# Designing a minibinder for a Ruminococcus OB-fold protein

The target is an OB-fold nucleic acid binding domain-containing protein from Ruminococcus.

Target sequence: MAFTNKNNKITVKGFLSSNITEVPNSSYALTFMIKVPRPAQQDRRIIYDEFMVYVCDNKNATNARANLTTGVSVKVTGELRIWHDGSYRICANDIQPIW

Starting binder: SKDAEEALAKLEKATGGKLSKEQIALAKKVFELMDKNDPNDKAEREETLAAMRELRDNLKASGKPQYFQDFKRVARESGSDGKMAQYVDLYIMQ

Co-folded model of the target and the binder:
């Protein structure tokens, strides 16, 4: 069986626009912001979409603490969720450095 | 160029002086191409992206792949006209 949710899957490529932040009242969950460049940025101003990435599994959180800081390029695969404040968040299933 | 030399200095600081002379020369070459080459010209764009991949491959082969993340971050923060950042974004999107 596939390990992904086929009904809700998003993949983005970008770079961290913040350091990681520990989630209050959690011993392992964390968040960070990712900036994702838009494809139509030729001679125009660079435009980015910015998303919060939420990480609540131990493996991804441990790897993020070890490897991720502002400016690091990553590919994030996860699920798109609407938070209670109306904001969109990416709940990460996988976070890989972009080489 | 002045922008390329400033970027190289930032990279040396970010990597804690741990780049080899060869890696410093490769990084300098890439910063200079980013500054010189027009990202809208297909041949010049590919020359710059190929040099970025050469630096990446050298760092990876030497067991230092994390320093290419430092290179991309520094390049994005460098330059007076945003062209280096544009090249990092083009690299990411390929």
């Amino acid at each position: 069986m596939a390990f992904t949710n086929k009904n809700n899957k998003i993949t983005v490529k970008g770079f961290l626009s913040s350091n990681i932040t520990e989630v209050p009242n959690s011993s392992y969950a964390l968040t960070f912001m990712i900036k994702v460049p838009r494809p139509a940025q030729q001679d125009r101003r660079i435009i980015y979409d910015e998303f919060m990435v939420y990480v609540c599994d131990n493996k991804n959180a441990t790897n993020a603490r070890a490897n991720l800081t502002t400016g690091v390029s990553v590919k994030v695969t996860g699920e798109l969720r609407i938070w209670h404040d109306g904001s969109y968040r990416i709940c990460a299933n996988d976070i890989q450095p972009i080489w | 160029s002045k922008d390329a030399e400033e970027a190289l200095a930032k990279l040396e600081k970010a990597t804690g002086g741990k780049l080899s002379k060869e890696q410093i020369a490769l990084a300098k070459k890439v910063f200079e191409l980013m500054d010189k080459n027009d990202p809208n010209d297909k041949a010049e764009r590919e020359e710059t992206l190929a040099a970025m991949r050469e630096l990446r491959d050298n760092l990876k082969a030497s067991g230092k792949p994390q320093y290419f993340q430092d290179f991309k971050r520094v390049a994005r923060e460098s330059g007076s006209d945003g062209k280096m950042a544009q090249y990092v974004d083009l690299y990411i999107m390929q």

Every structure and binding outcome here is computed, and none is measured.

## Helix 5 and the target's strands

Q: What does the mutation D89N, in the binder's helix 5, do?

A: Predicted binding is greatly improved. The starting design has no reliable placement on the target, whereas N89 rests against target P37 and hydrogen bonds to target Y48. The side chain keeps its size but loses its negative charge, suggesting that this site prefers a neutral group. This design becomes the incumbent, the best so far and the base for the next step.

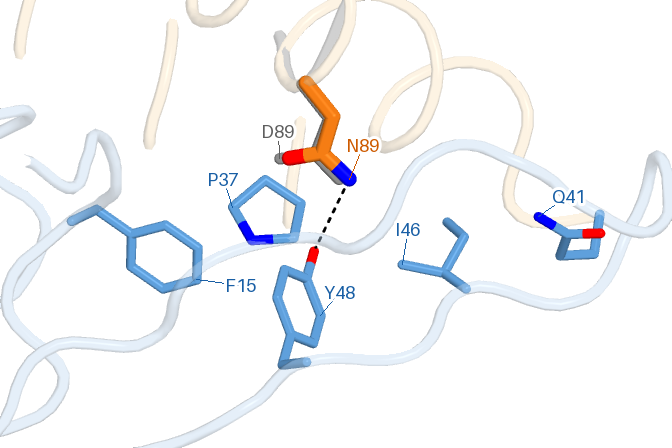
Binder mutation D89N, with the old side chain gray, the new one orange and target F15, P37, Q41, I46 and Y48 blue. Here and below, any dashes link polar atoms that lie close in one sampled model; the description keeps to bonds found in a majority of the models.

Q: What happens with I92F and M93R, further along helix 5?

A: Predicted binding is sharply reduced, and both are discarded. In the incumbent, I92 lies against target K13 and S73, while M93 grazes target K13 and P37. The mutant cannot be placed with confidence. A ring at 92 may be too bulky, or R93 may be repelled by target K13, but this step cannot separate the two.

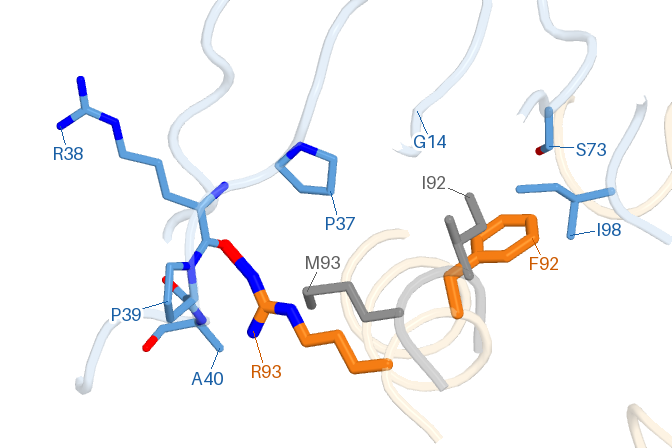
I92F and M93R, with target G14, P37, R38, P39, S73 and I98.

## Helix 4 and the target's C-terminal end

Q: How does the design fare with F68W in helix 4 and Y91W in helix 5?

A: The pair improves predicted binding and joins the incumbent. Before and after, both residues lean on target W99, and residue 91 hydrogen bonds to its backbone. The larger rings plausibly cover that tryptophan more fully, though neither mutation can be credited alone.

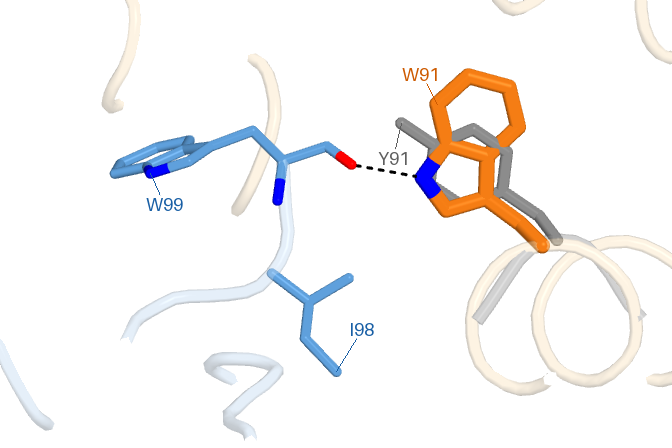
Y91W beside target I98 and W99.

Q: What follows from K72I in helix 4 with M93Q in helix 5?

A: Predicted binding is reduced, so the incumbent stays. K72 hydrogen bonds to target S73 and the backbone of target I98, whereas I72 only brushes S73. Q93 trades methionine's light contacts for a backbone hydrogen bond to target K13. Elsewhere, binder R73 loses target G71, and binder Q86 loses target R44 and I46. Either mutation could be behind this wider loosening.

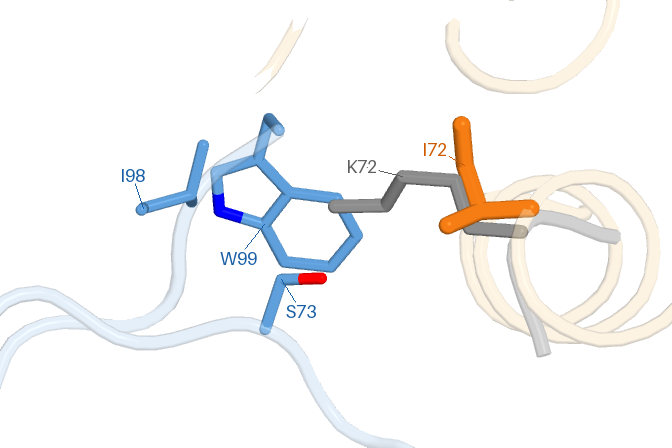
K72I near target S73, I98 and W99.

Q: What about Q69H and R76K, both in helix 4?

A: They greatly reduce predicted binding and are dropped. H69 still meets target W99, but lacks glutamine's contact with target V72 and its hydrogen bonds to the backbone of target S73 and I98. K76 stays against target F15 without arginine's bonds to target S73 and the G71 backbone. Binder K72 and Q86 also lose hydrogen bonds. The thinner polar network is a likely cause, with each mutation's share unknown.

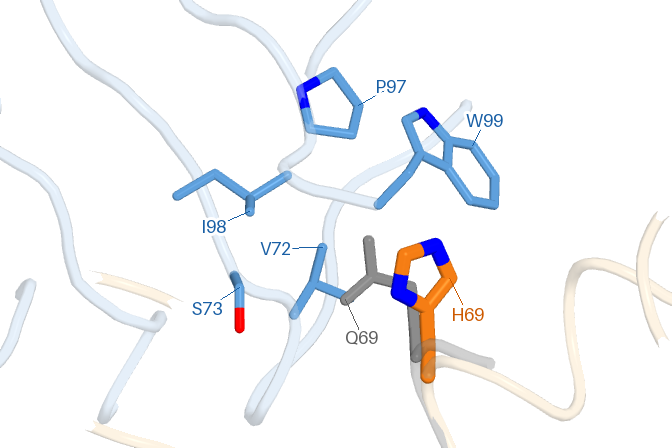
Q69H among target V72, S73, P97, I98 and W99.

## Helices 4 and 5 along the target's loops and strands

Q: What is the effect of Q86R in helix 5?

A: Predicted binding is essentially unchanged, and the incumbent keeps Q86. Arginine preserves the contact with target I46 but gives up a hydrogen bond to the backbone of target R44. Binder M93 gains contact with target P39, which may compensate.

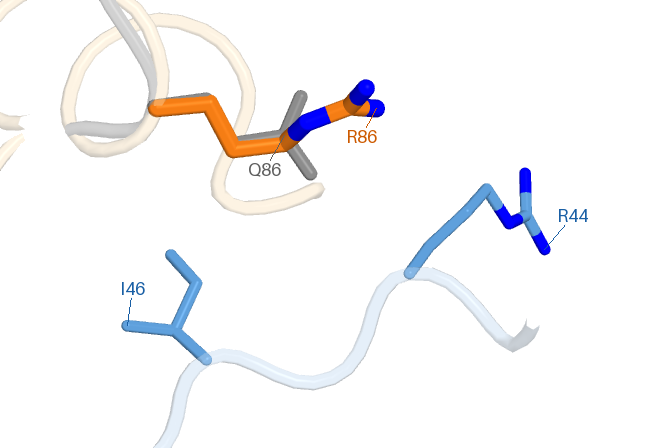
Q86R next to target R44 and I46.

Q: And if Q86R comes with N89D, in the same helix?

A: Predicted binding is then greatly reduced, and neither is kept. Since Q86R alone makes little difference, the loss points to N89D. D89 still hydrogen bonds to target Y48 and touches target P37 and I46, so the likely cost is holding a charge against a largely nonpolar patch. Binder D38 also loses its salt bridge to target R44, and helix 4 loses contacts with target V72 and S73.

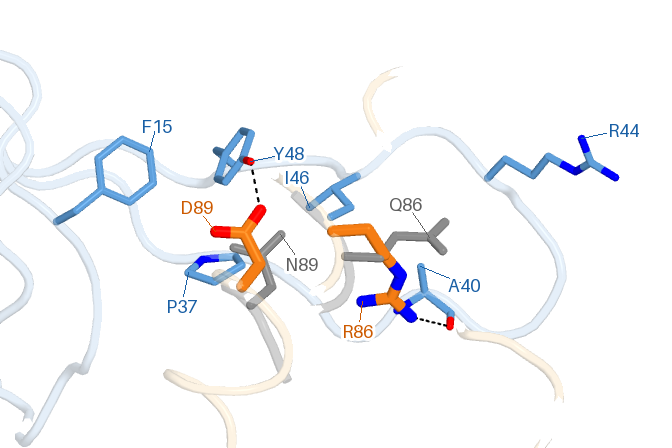
N89D and Q86R, with target F15, P37, A40, R44, I46 and Y48.

Q: What does Q69F do in helix 4?

A: It leaves predicted binding about the same and is not adopted. Glutamine's hydrogen bonds to the target backbone disappear, but the ring spreads over target V72, P97, I98 and W99, and binder K60 reaches W99 too. Nonpolar contact appears able to stand in for hydrogen bonding here.

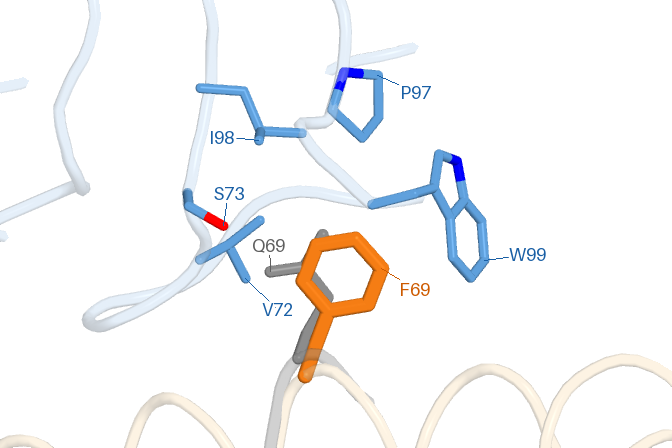
Q69F with target V72, S73, P97, I98 and W99.

Q: How do W68F in helix 4 and Q86Y in helix 5 compare with the incumbent?

A: Predicted binding is reduced, and the pair is set aside. F68 still touches target W99, while Y86 lies along target A40, R44 and I46 without glutamine's hydrogen bond. The smaller ring at 68 may cover W99 less well, but the tyrosine could also be responsible.

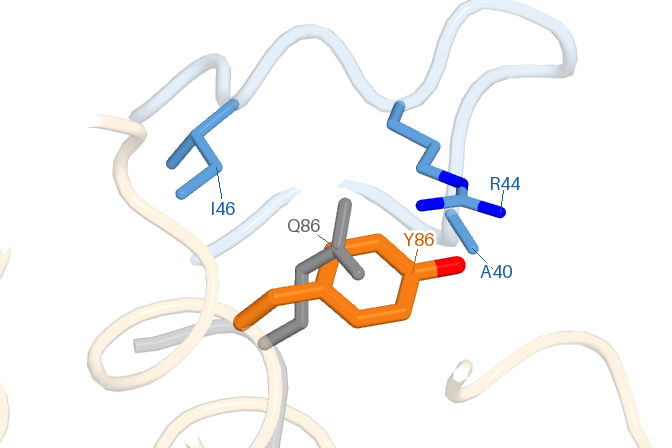
Q86Y alongside target A40, R44 and I46.

Q: What comes of R76Y in helix 4?

A: A large reduction in predicted binding follows, so R76 stays. The arginine lies on target F15 and hydrogen bonds to target S73 and the G71 backbone; with tyrosine, no dependable arrangement emerges. A rigid ring probably cannot reproduce arginine's flexible reach and fan of hydrogen bond donors.

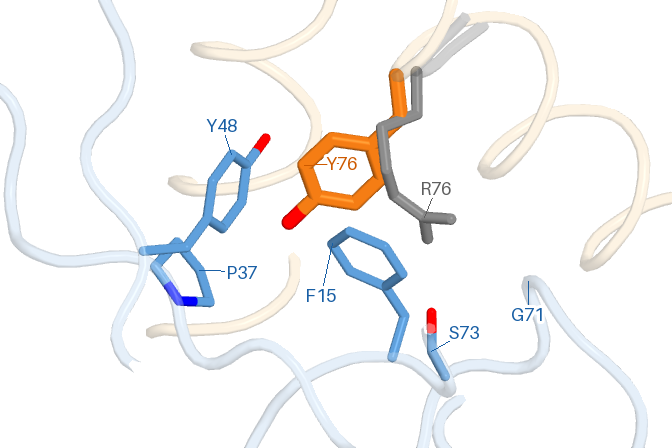
R76Y with target F15, P37, Y48, G71 and S73.

Q: How does the design respond to I92V in helix 5?

A: Predicted binding is reduced, and I92 is retained. Valine, one carbon smaller, keeps target K13 but no longer reaches target S73. Binder M93 settles against target P37, while binder Q86 loses its bond to target R44. Isoleucine seems to fill this space better.

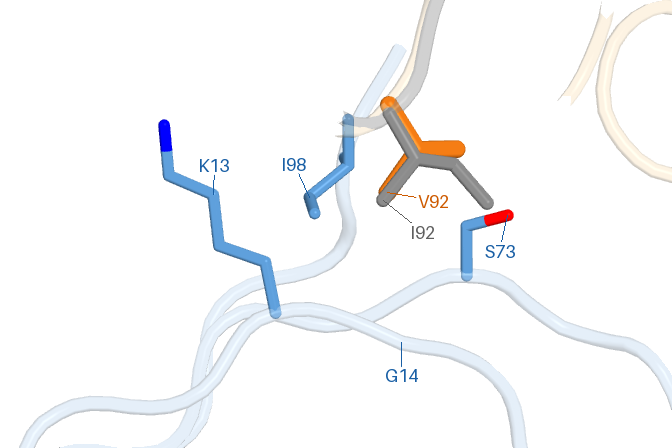
I92V near target K13, G14, S73 and I98.

Q: What about A85Y, also in helix 5?

A: This mutation sharply reduces predicted binding and is rejected. A85 only skims target I46 and Y48, and the tyrosine design has no convincing bound position. There is probably too little room for a large ring, so a light contact need not mean a gap to fill.

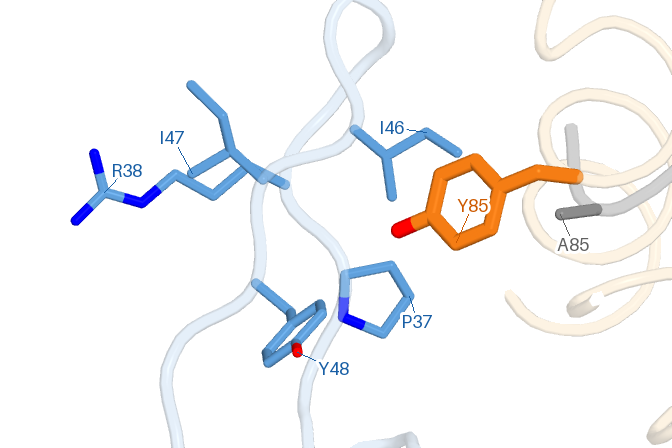
A85Y with target P37, R38, I46, I47 and Y48.

## The binder loop near target R44

Q: What does N40A do in this loop?

A: Predicted binding is more or less unchanged, and the incumbent stands. N40 makes only glancing contact with target R44, and alanine has no lasting contact with the target. The asparagine apparently contributes little.

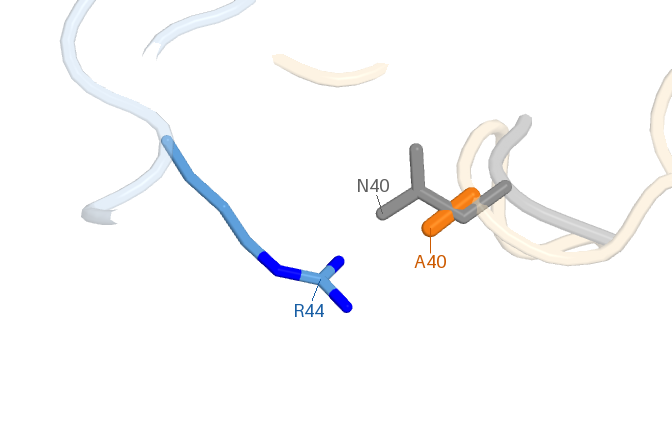
N40A and target R44.

Q: What happens when the loop mutation N40D is paired with Q86R in helix 5?

A: Predicted binding is improved, and both enter the incumbent. D40 turns a glancing contact into a salt bridge with target R44. R86 loses glutamine's hydrogen bond and lies against target R44 and I46, bringing like charges close. Because Q86R alone changes little, the aspartate is the likely source of the gain, although it is not tried without R86.

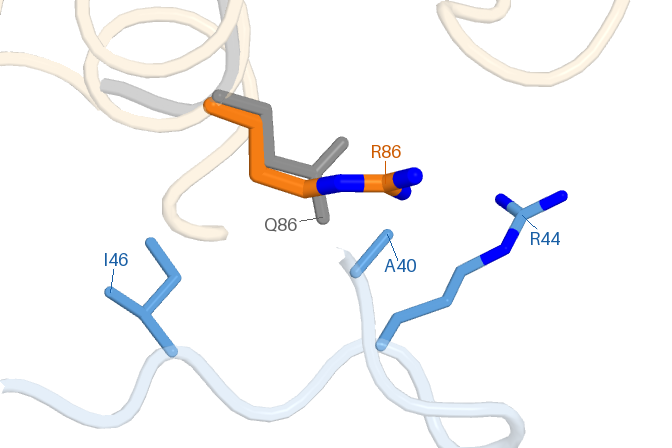
Q86R beside target A40, R44 and I46.

## The binding face of helices 4 and 5

Q: What is the result of Q69V in helix 4 with R86K in helix 5?

A: Predicted binding is greatly reduced, and neither is carried forward. V69 touches only target V72, losing target W99 and the bonds to the target backbone. K86 keeps target I46 and remains near the charge of target R44 without nestling against it. Binder R73 loses target G71, though binder I92 gains target G14. Valine may suffer from offering neither hydrogen bonds nor a broad ring, but its effect is not isolated.

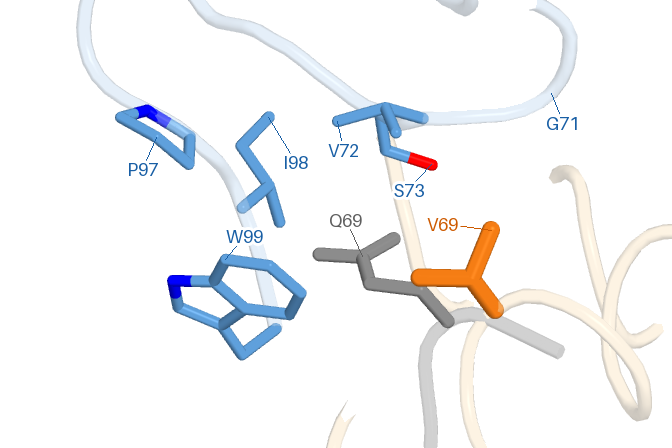
Q69V among target G71, V72, S73, I98 and W99.

Q: How does K72L in helix 4 fare?

A: It improves predicted binding and gives a new incumbent. Leucine gives up lysine's hydrogen bonds to target S73 and I98 and touches them only lightly. Binder Q69 shifts its side-chain packing from target W99 to S73, and binder I92 gains target I98. The benefit may therefore come through the neighbours. The earlier K72I differs in its branching and comes with M93Q, either of which might explain the contrast.

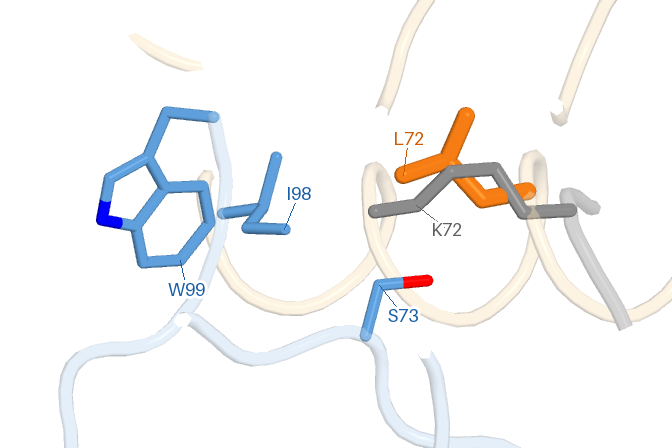
K72L near target S73, I98 and W99.

Q: What does N89F bring to helix 5?

A: Predicted binding is sharply reduced, so N89 remains. Asparagine touches target P37 and Y48 and hydrogen bonds to the latter, whereas the ring lies along target P37, R38 and P39. Binder R86 loses its packing with target R44 and I46, and binder I92 loses target S73, suggesting that the bulk displaces the helix.

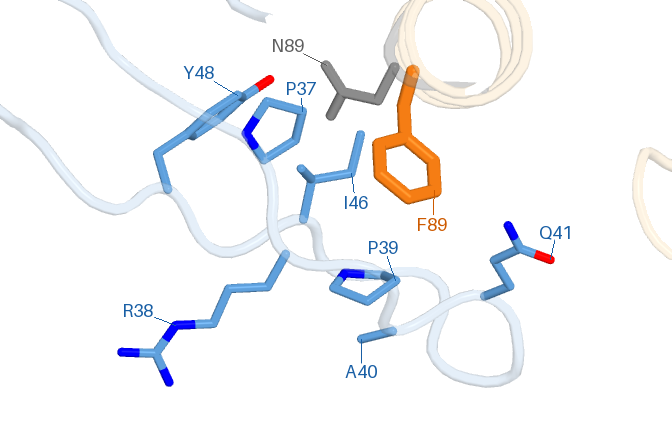
N89F with target P37, R38, P39, I46 and Y48.

Q: What about W68T in helix 4 with Y87F in helix 5?

A: Together they reduce predicted binding and are left out. Residue 87 has no persistent target contact in either form. T68 still touches target W99, but binder P65 loses that residue and binder I92 loses target I98. Removing the large ring is a plausible cause, though Y87F could act within the binder's fold.

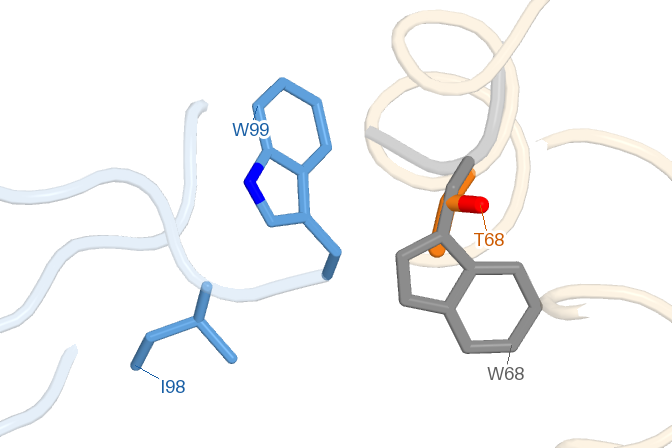
W68T beside target I98 and W99.

Q: What is the outcome of L72R in helix 4?

A: Predicted binding is reduced, and the incumbent keeps L72. Where leucine makes only light contact, arginine hydrogen bonds to the backbone of target I98 and leans on target W99, and binder R76 gains a bond to target S73. Yet binder Q69 and I92 lose their close fit with target S73 and I98, respectively. That fit may matter more than the added hydrogen bonds.

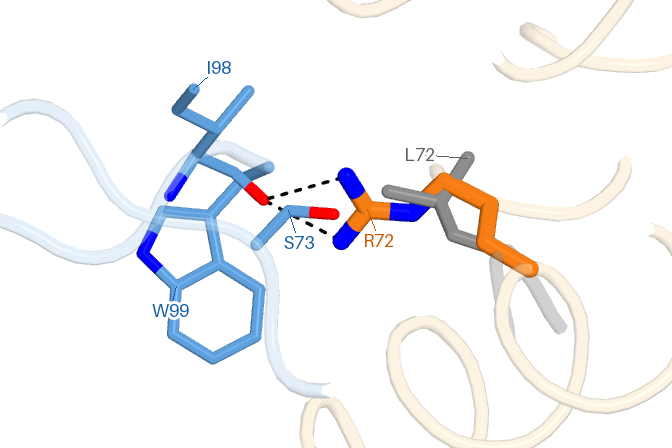
L72R near target S73, I98 and W99.

## The whole interface

The best design carries N40D, F68W, K72L, Q86R, D89N and Y91W. Its predicted binding is greatly improved over the start, and its interface is modelled with confidence.

Final binder: SKDAEEALAKLEKATGGKLSKEQIALAKKVFELMDKNDPDDKAEREETLAAMRELRDNLKASGKPQYWQDFLRVARESGSDGKMARYVNLWIMQ

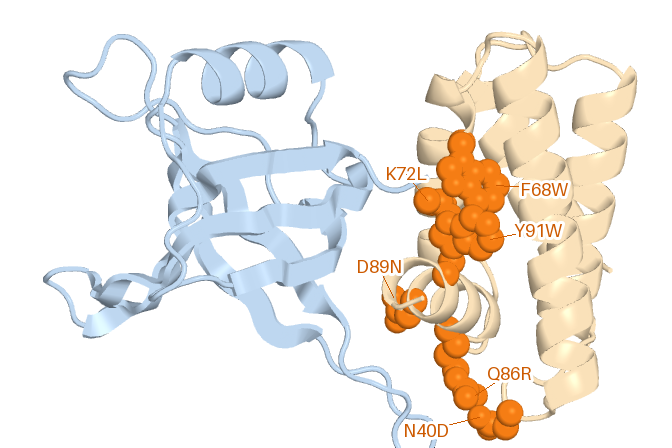
The final complex, with the target pale blue, the binder pale orange and the side chains that differ from the start as orange spheres.

The predictions favor a compact, neutral hydrogen bonding residue at binder position 89, facing target P37 and Y48: asparagine does far better than aspartate or phenylalanine. They favor arginine at 76 against target F15 and G71, and isoleucine at 92 against target K13, G14, S73 and I98. Position 69 accepts glutamine, which bonds to the target backbone, or phenylalanine, which covers the nearby surface.

Around target W99, the preferred combination is tryptophan at both 68 and 91. Target R44 is best met by acidic loop residues, here binder D38 and D40, while position 86 tolerates glutamine or arginine against target I46. At 72, leucine is favored over lysine or arginine despite their hydrogen bonds.

For predicted binding, the changes to avoid are a negative charge or a ring at 89, tyrosine at 76 or 85, and shortening I92 to valine.